# An antibody Fv against a glutaredoxin domain-containing protein

The target, a glutaredoxin domain-containing protein from a viral metagenome: MEFEEPSKTVYTIYSKSGCTFCTKVKKLLQEKNYAFDMIDCDEYLLDDKEGFLEFIKDRAGKEYRTFPIVFRCGNFVGGFTETKKLIDIEEVFAGF

The starting Fv, numbered sequentially along each chain: VH: EVQLQESGPSLVKPSQTLSLTCSVTGDSFKRRPWSWIRKFPGNKLEYMGYIDYDNKAYYHPSLKSRISITRDTSKNQHYLQLSSVTTEDTATYYCANGSFEYWGEGTLVTVSA VL: DIVLTQSPATLSVTPGDSVSLSCRASQSVLLLLHWYQQKSHESPRLLIKYANQRASGIPSRFSGSGSGTDFTLSINSVETEDFGMYFCQQLSEYTATFGGGTKLEIK

This is the structural model for those sequences.
Amino acid sequence: MEFEEPSKTVYTIYSKSGCTFCTKVKKLLQEKNYAFDMIDCDEYLLDDKEGFLEFIKDRAGKEYRTFPIVFRCGNFVGGFTETKKLIDIEEVFAGF
Amino acid sequence: EVQLQESGPSLVKPSQTLSLTCSVTGDSFKRRPWSWIRKFPGNKLEYMGYIDYDNKAYYHPSLKSRISITRDTSKNQHYLQLSSVTTEDTATYYCANGSFEYWGEGTLVTVSA
Amino acid sequence: DIVLTQSPATLSVTPGDSVSLSCRASQSVLLLLHWYQQKSHESPRLLIKYANQRASGIPSRFSGSGSGTDFTLSINSVETEDFGMYFCQQLSEYTATFGGGTKLEIK
């Protein structure tokens, strides 16, 4: 099964149905006006869950089994907590 | 173009307070986070702290008892004070903006009897 | 206390070579890592911000990669002007710690 690659230019949110923190990270990126792709993983998880998690492991550099799974410009970030920390810290050190 | 310049004494005696000024010039003056960084002999860099747009300062814990970072927005200047200096505080001191894209030229401060 | 370990300490190369410099963090810093060049008697120059974003005016031969604890600065076809010190800096904590540096020198 072919899995969609994380974007090299924007955020990517791998999500699934019923994921409260997937909704939260989407809202966070929208409120901060960051561009992102959202990938619905329901079929991946139904059809080839182990293949999908190995695909993520190869790109994240570690096993990561919880949703959301967030990348920024192709680089692994983590879930909601890590994405919020990244954005909050970036705002502290912004050059505005 | 934004420019930063550190100024202050180049020689300070042990136990005294080191006081430096960072002057900012350019096509806009901004209420932004400003940082102080120092480079020790042997090419070791240390982030000392920053002052945010609300004039709240944040310090490296190892310096917290001795450091003060303040600002005068009307003069577009930022200030570093480091009390109770020792020879281990001998370093080149830099100021930088919040994104670290603009740095001052640096000023060497020697702490010696 | 986040410790950044840069390796190698010194890298000797001929102009035209391609090189990679390593920065390893003692705990995850997410993507909050900057790379700097510092030549003798100059201020640090920001090269890469947030792991993989080139700063304004930085040549495309410089690139960054990595996340979490392992980060790499790559220089394709080193030019004579590239020799000097290279530092990484984490911004995951307000302590904003620097690594110990890698010296890039002519062979």

All structures and effects on binding below came from prediction, and none was measured.

## CDR-H3 and its neighbours

The first round changed VH Gly98 to Ala, VH Phe100 to Leu and VL Tyr94 to Trp. Gly98 had grazed target Phe93 and Ala94, Phe100 had rested against Phe93, and Tyr94 had made no stable contact. Predicted affinity decreased sharply. Ala98 met target Phe93 and Trp94 reached Ile89 and Val92, but Leu100 lost touch with the target. Two hydrogen bonds also went, from VH Ser99 to target Phe93 and from VL Ser92 to target Lys85. The fit around Phe93 had probably been disturbed, though no single substitution could be blamed.

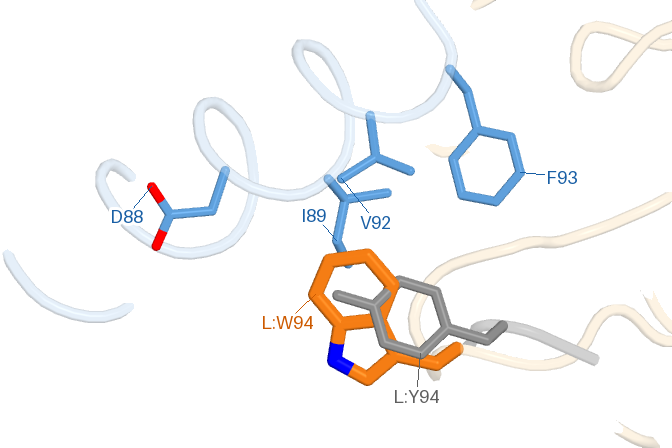
VL Tyr94 to Trp near target Asp88, Ile89, Val92 and Phe93, with the old side chain gray, the new one orange and the target's residues blue. Only one of the repeated predictions is pictured each time, with dashes for its possible hydrogen bonds; the discussion ignores those that don't recur across predictions.

Round 2 changed VH Ser99 to Tyr, at a residue that had shared a backbone-to-backbone hydrogen bond with target Phe93. This was predicted to impair binding severely. The tyrosine bonded to the backbone of target Glu90 and lay against Phe93 and Phe96, and VL Glu93 gained a salt bridge to Lys85. However, the original backbone bond, the VH Phe100 contact and the VL Ser92 bond were all lost. The bulky ring apparently kept the loop from sitting close.

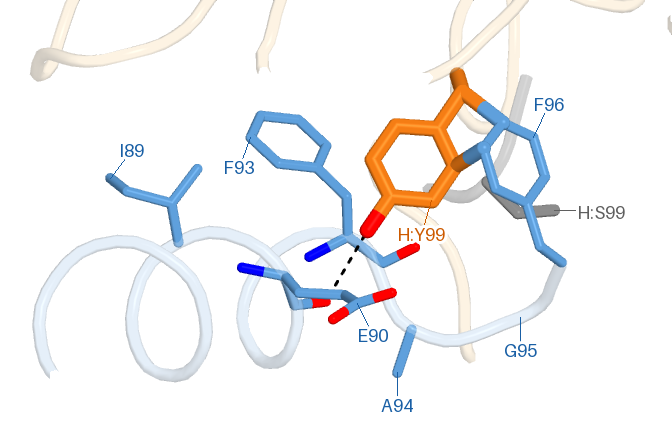
VH Ser99 to Tyr, with target Glu90, Phe93 and Phe96.

Round 3 combined VH Gly98 to Leu, VL Leu32 to Trp and VL Tyr50 to Arg. Besides the glycine's glancing contacts, Leu32 had touched target Leu86 and Ile89, and Tyr50 had lain against Glu90. Predicted affinity fell steeply. The variant could not be placed reliably on the target, so crowding by the larger side chains was only a guess.

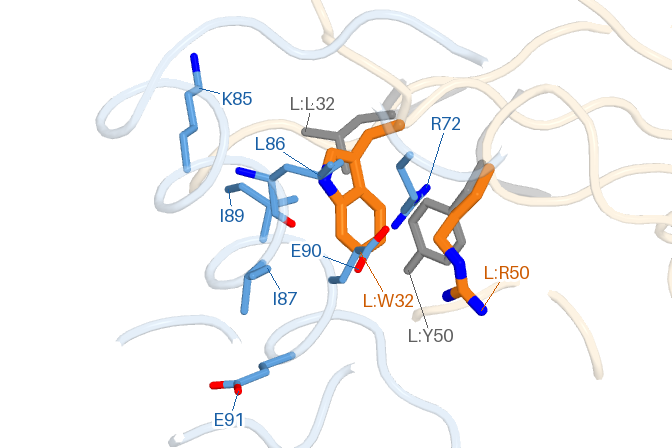
VL Leu32 to Trp and VL Tyr50 to Arg, laid onto the earlier pose near target Arg72, Leu86, Ile89 and Glu90.

## CDR-L3 and CDR-H1

In round 4, VL Glu93 to Ile replaced an acid that had no lasting contact with the target. Predicted affinity increased, and the variant became the current lead. The isoleucine settled against target Ile89, while VL Ser92 gave up its bond to Lys85. The gain could have come from the hydrophobic contact or from removing a negative charge that faced an acid-rich stretch of the target.

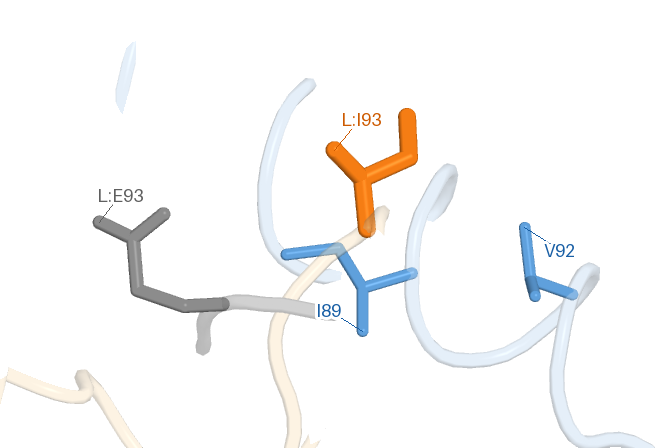
VL Glu93 to Ile beside target Ile89 and Val92, with the old binder laid onto the new pose.

Next door, round 5 changed VL Ser92 to Asp, where the serine had only brushed target Ile89 and Phe93. Predicted binding was essentially unchanged, and the current lead stayed. The aspartate skimmed Phe93, and VH Val2, Trp34 and Asn97 picked up contacts with target Phe96, to no evident benefit.

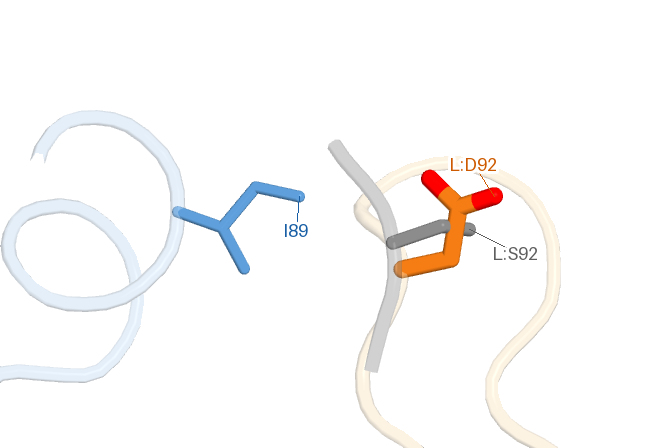
VL Ser92 to Asp near target Ile89.

Round 6 changed VH Arg32 to Leu. In the current lead, the arginine had leaned on target Phe96. Predicted affinity held level, and the substitution was not kept. The leucine touched target Gly95 instead, suggesting that the tail of the target chain cared little which side chain it met.

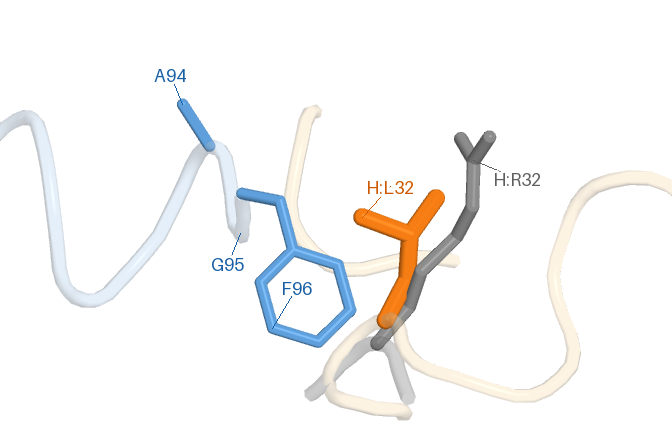
VH Arg32 to Leu, with target Ala94, Gly95 and Phe96.

## CDR-L1 and the heavy-chain loops

Round 7 changed VL Leu30 to Ile, at a position that had contacted target Glu82, Lys85 and Leu86. The substitution was predicted to improve binding and joined the current lead. Isoleucine kept Glu82 and Lys85 but exchanged Leu86 for Val77, on a target strand. Branching closer to the backbone may have let an equally hydrophobic side chain fit better between strand and helix.

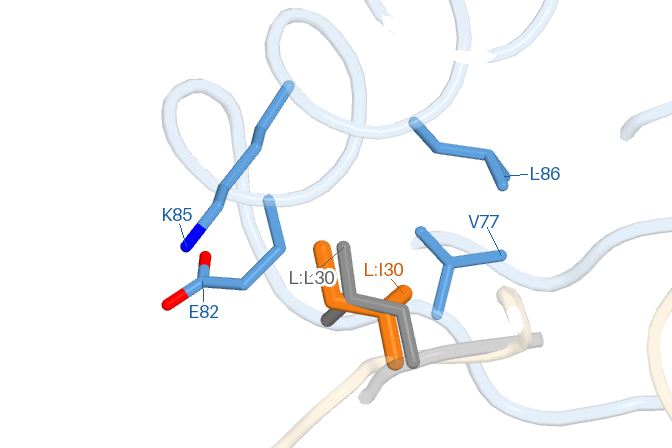
VL Leu30 to Ile among target Val77, Glu82, Lys85 and Leu86.

Round 8 brought together VH Tyr53 to Arg, VH Ser99 to Tyr and VH Phe100 to Tyr. Tyr53 had made no stable contact, whereas Ser99 and Phe100 had both held target Phe93. Predicted affinity decreased, so the set was dropped. Arg53 reached target Phe96 and both new tyrosines touched Phe93, but the backbone bond at VH 99 disappeared, as did the contact between VL Leu91 and Phe93. This echoed round 2, although the three effects could not be separated.

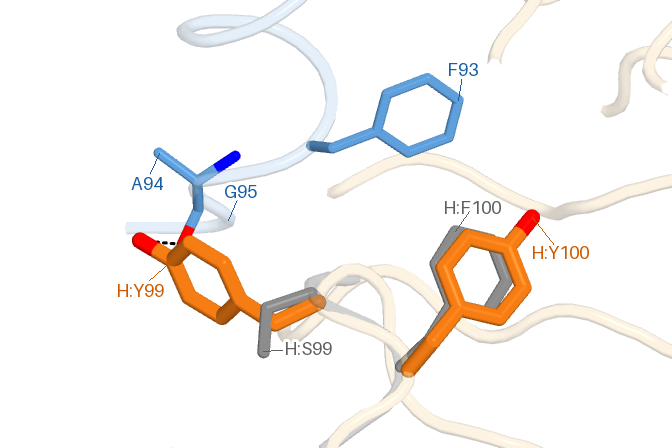
VH Ser99 to Tyr and VH Phe100 to Tyr, with target Phe93, Ala94 and Gly95.

## Around CDR-L2

Round 9 tested VL Tyr50 to Gln, replacing the ring that had lain against target Glu90. Binding was predicted to be greatly impaired. No trustworthy pose emerged, which left no contacts to interpret. A flexible amide may simply have been a poor stand-in for a broad, rigid ring.

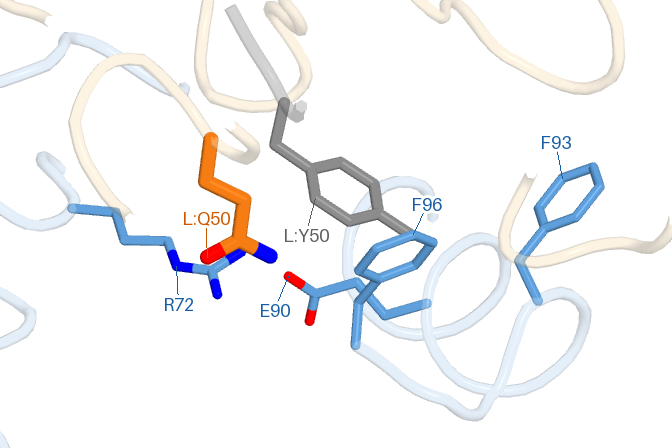
VL Tyr50 to Gln, with target Arg72, Glu90, Phe93 and Phe96.

Round 10 made the substitutions VH Arg32 to His, VH Asn55 to Gly and VL Asn52 to Tyr. Arg32 had touched target Phe96, Asn55 had no persistent partner, and Asn52 had hydrogen-bonded to target Asn75. Together they were predicted to improve binding, and all three entered the current lead. Neither new VH residue held a contact. Tyr52 hydrogen-bonded to target Arg72 and lay across Cys73 and Asn75, while VL Ser67 in the framework nestled against Phe76. A ring with a polar tip plausibly suited this partly polar surface, but the tyrosine was never tested alone.

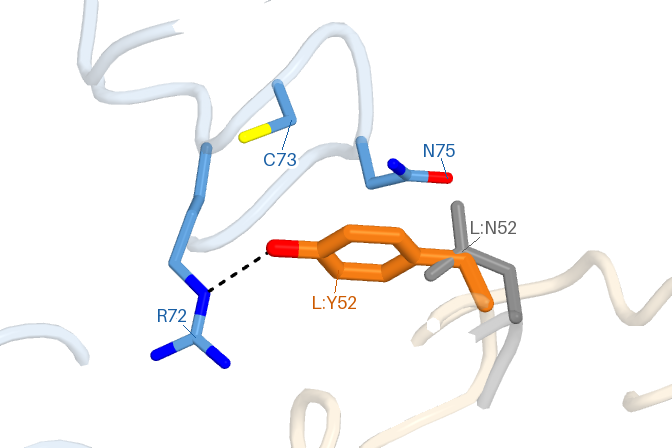
VL Asn52 to Tyr beside target Arg72, Cys73 and Asn75.

In round 11, VL Tyr50 to Lys again replaced the ring beside target Glu90. Predicted affinity dropped markedly. The lysine formed a salt bridge with Glu90, and VL Tyr94 reached target Val92, but the new positive charge also sat close to target Arg72. Repulsion may have contributed, though the result with neutral glutamine pointed to loss of the ring as the shared cause.

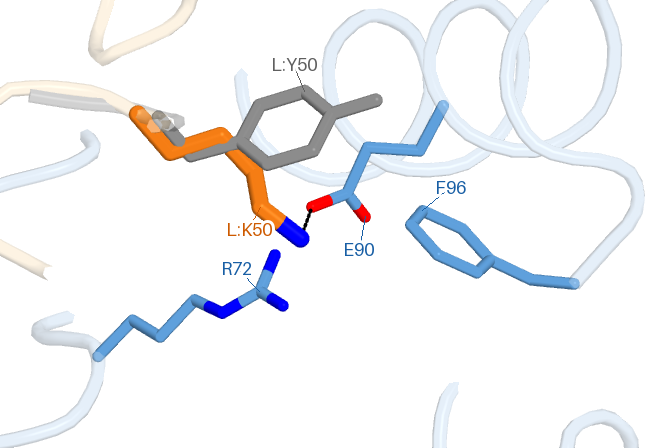
VL Tyr50 to Lys, with target Arg72, Glu90 and Phe96.

## CDR-L1 against the target helix

Round 12 changed VL Leu32 to Phe, where the leucine had sat against target Leu86 and Ile89. A large decrease in predicted affinity followed. Phenylalanine retained both partners and added Lys85, so lost contacts did not explain the result. The ring may have been too bulky for a site that leucine already filled.

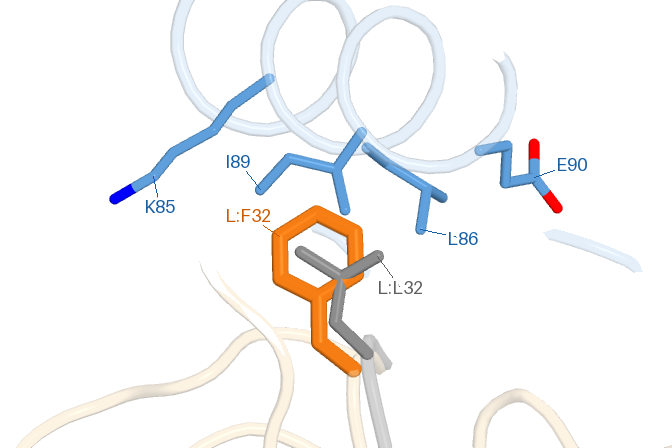
VL Leu32 to Phe near target Lys85, Leu86, Ile89 and Glu90.

Round 13 changed VL Ile30 to His, removing the side chain that had spanned target Val77, Glu82 and Lys85. This was predicted to impair binding badly. Histidine touched only Glu82, and VL Ser67 lost both its packing against target Phe76 and its hydrogen bond to that residue's backbone. The flat, polar ring seemed to fit poorly and to loosen the neighbouring hold on the strand.

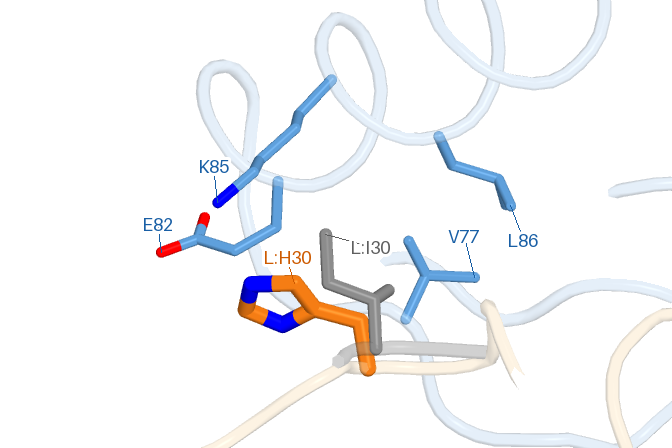
VL Ile30 to His among target Val77, Glu82, Lys85 and Leu86.

Round 14 tried VL Ile30 to Thr against the same three target residues. Predicted affinity decreased, though less than with histidine. Threonine also kept only Glu82, and VL Ser67 no longer packed against target Phe76. Neighbours filled in: VL Leu31 met target Val77, VL Leu32 met Lys85, and the VL Ser28 backbone bonded to Lys85. Since threonine branches as isoleucine does, the position probably needed hydrophobic bulk as well as shape.

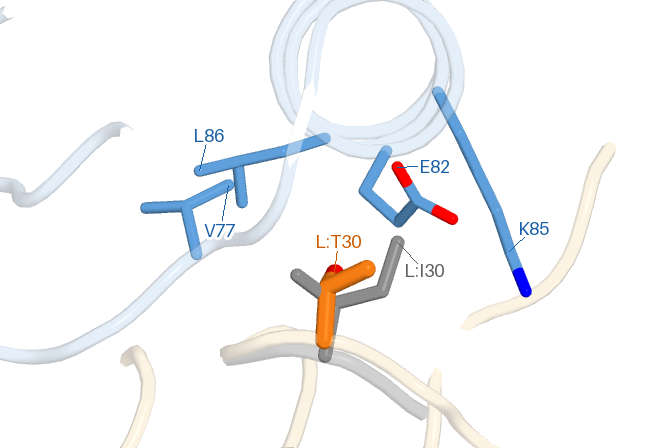
VL Ile30 to Thr among target Val77, Glu82, Lys85 and Leu86.

## Around target Glu90, Phe93 and Ile89

Round 15 combined VH Tyr53 to Arg, VH Ser99 to Tyr and VL Tyr50 to Glu. Tyr53 had been free of stable contacts, Ser99 had bonded to the backbone of target Phe93, and Tyr50 had covered Glu90. Predicted affinity was far lower. Arg53 bonded to the backbone of target Ala94, and Tyr99 traded the backbone bond for packing against Phe93 and Phe96. Glu50 mirrored the earlier lysine, pairing with target Arg72 while sitting near the like charge of Glu90. VL Tyr52 lost Arg72 and Cys73, and VL Ser67 lost its bond to Phe76. Blame could not be divided, but either charge at VL 50 had met an unfavourable neighbour.

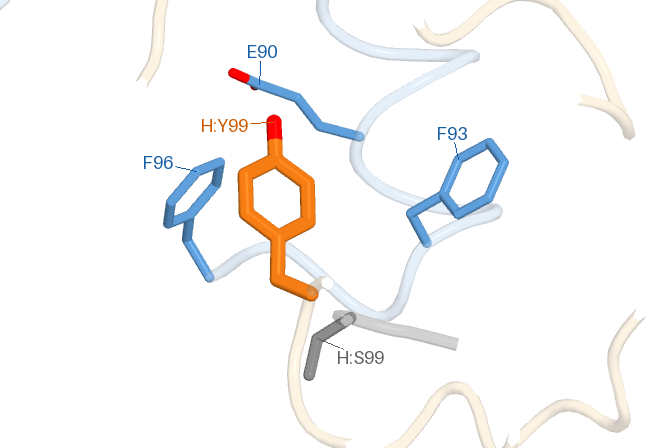
VH Ser99 to Tyr, with target Glu90, Phe93 and Phe96.

Round 16 changed VL Ile93 to Asn, at the residue that had rested on target Ile89. Predicted binding stayed about the same, and the isoleucine remained. Asparagine made no stable contact, while the VL Ser92 backbone bonded to target Lys85. That bond may have compensated, or the gain in round 4 may have owed more to removing glutamate than to hydrophobic packing.

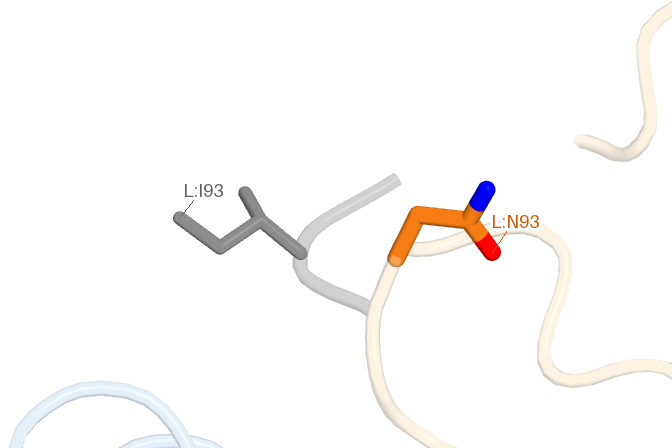
VL Ile93 to Asn, with the old binder laid onto the new pose and no target residue close enough to be drawn.

Round 17 changed VL Leu91 to Thr, where the leucine had pressed against target Phe93. The substitution was predicted to impair binding substantially. Threonine still touched Phe93, and the VL Ser92 backbone gained a bond to target Lys85, so the contacts gave no clear explanation. A smaller, more polar side chain presumably covered the aromatic ring less well.

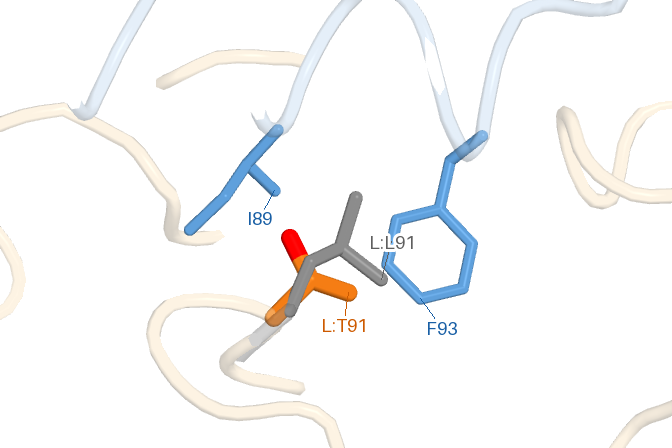
VL Leu91 to Thr beside target Ile89 and Phe93.

## What the predictions favored

The best design was the current lead from round 10, carrying VH Arg32 to His, VH Asn55 to Gly, VL Leu30 to Ile, VL Asn52 to Tyr and VL Glu93 to Ile. It was modelled with a confident interface, and its predicted affinity was far above that of the starting Fv.

Its sequence: VH: EVQLQESGPSLVKPSQTLSLTCSVTGDSFKRHPWSWIRKFPGNKLEYMGYIDYDGKAYYHPSLKSRISITRDTSKNQHYLQLSSVTTEDTATYYCANGSFEYWGEGTLVTVSA VL: DIVLTQSPATLSVTPGDSVSLSCRASQSVILLLHWYQQKSHESPRLLIKYAYQRASGIPSRFSGSGSGTDFTLSINSVETEDFGMYFCQQLSIYTATFGGGTKLEIK

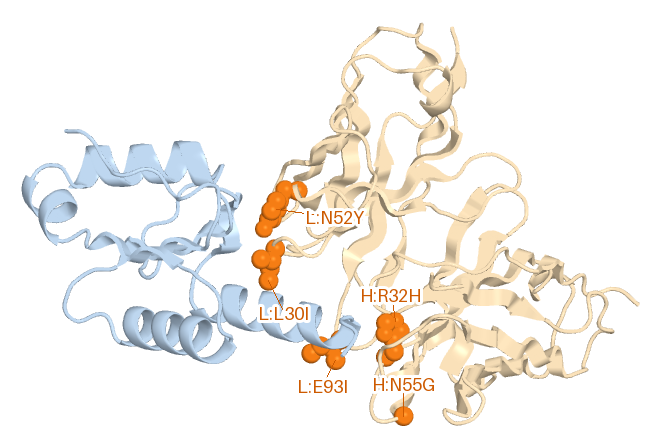
The whole final complex, with the target pale blue, the binder pale orange and the side chains that differ from the start as orange spheres.

The predictions favored a close, largely hydrophobic fit to the target's C-terminal helical stretch. Target Phe93 was surrounded by VH Tyr50, VH Phe100 and VL Leu91, with a small serine at VH 99 bonding to its backbone. Target Leu86 and Ile89 were met by leucines at VL 31 and 32, and the site between Val77, Glu82 and Lys85 preferred an aliphatic residue at VL 30, with isoleucine the best tried. Tyrosine was favored at VL 50, against Glu90. Along the target strand, the best design used VL Tyr52 at Arg72 and Asn75, and VL Ser67 at Phe76. VL 93 did better uncharged, as either isoleucine or asparagine, while VH 32 and VL 92 tolerated the changes tried.

The predictions argued against rings at VH 99 or VL 32, polar residues at VL 30 or 91, and giving up the ring at VL 50, even for a salt bridge. Extra contacts with the target's terminal Phe96 brought no evident gain in predicted affinity.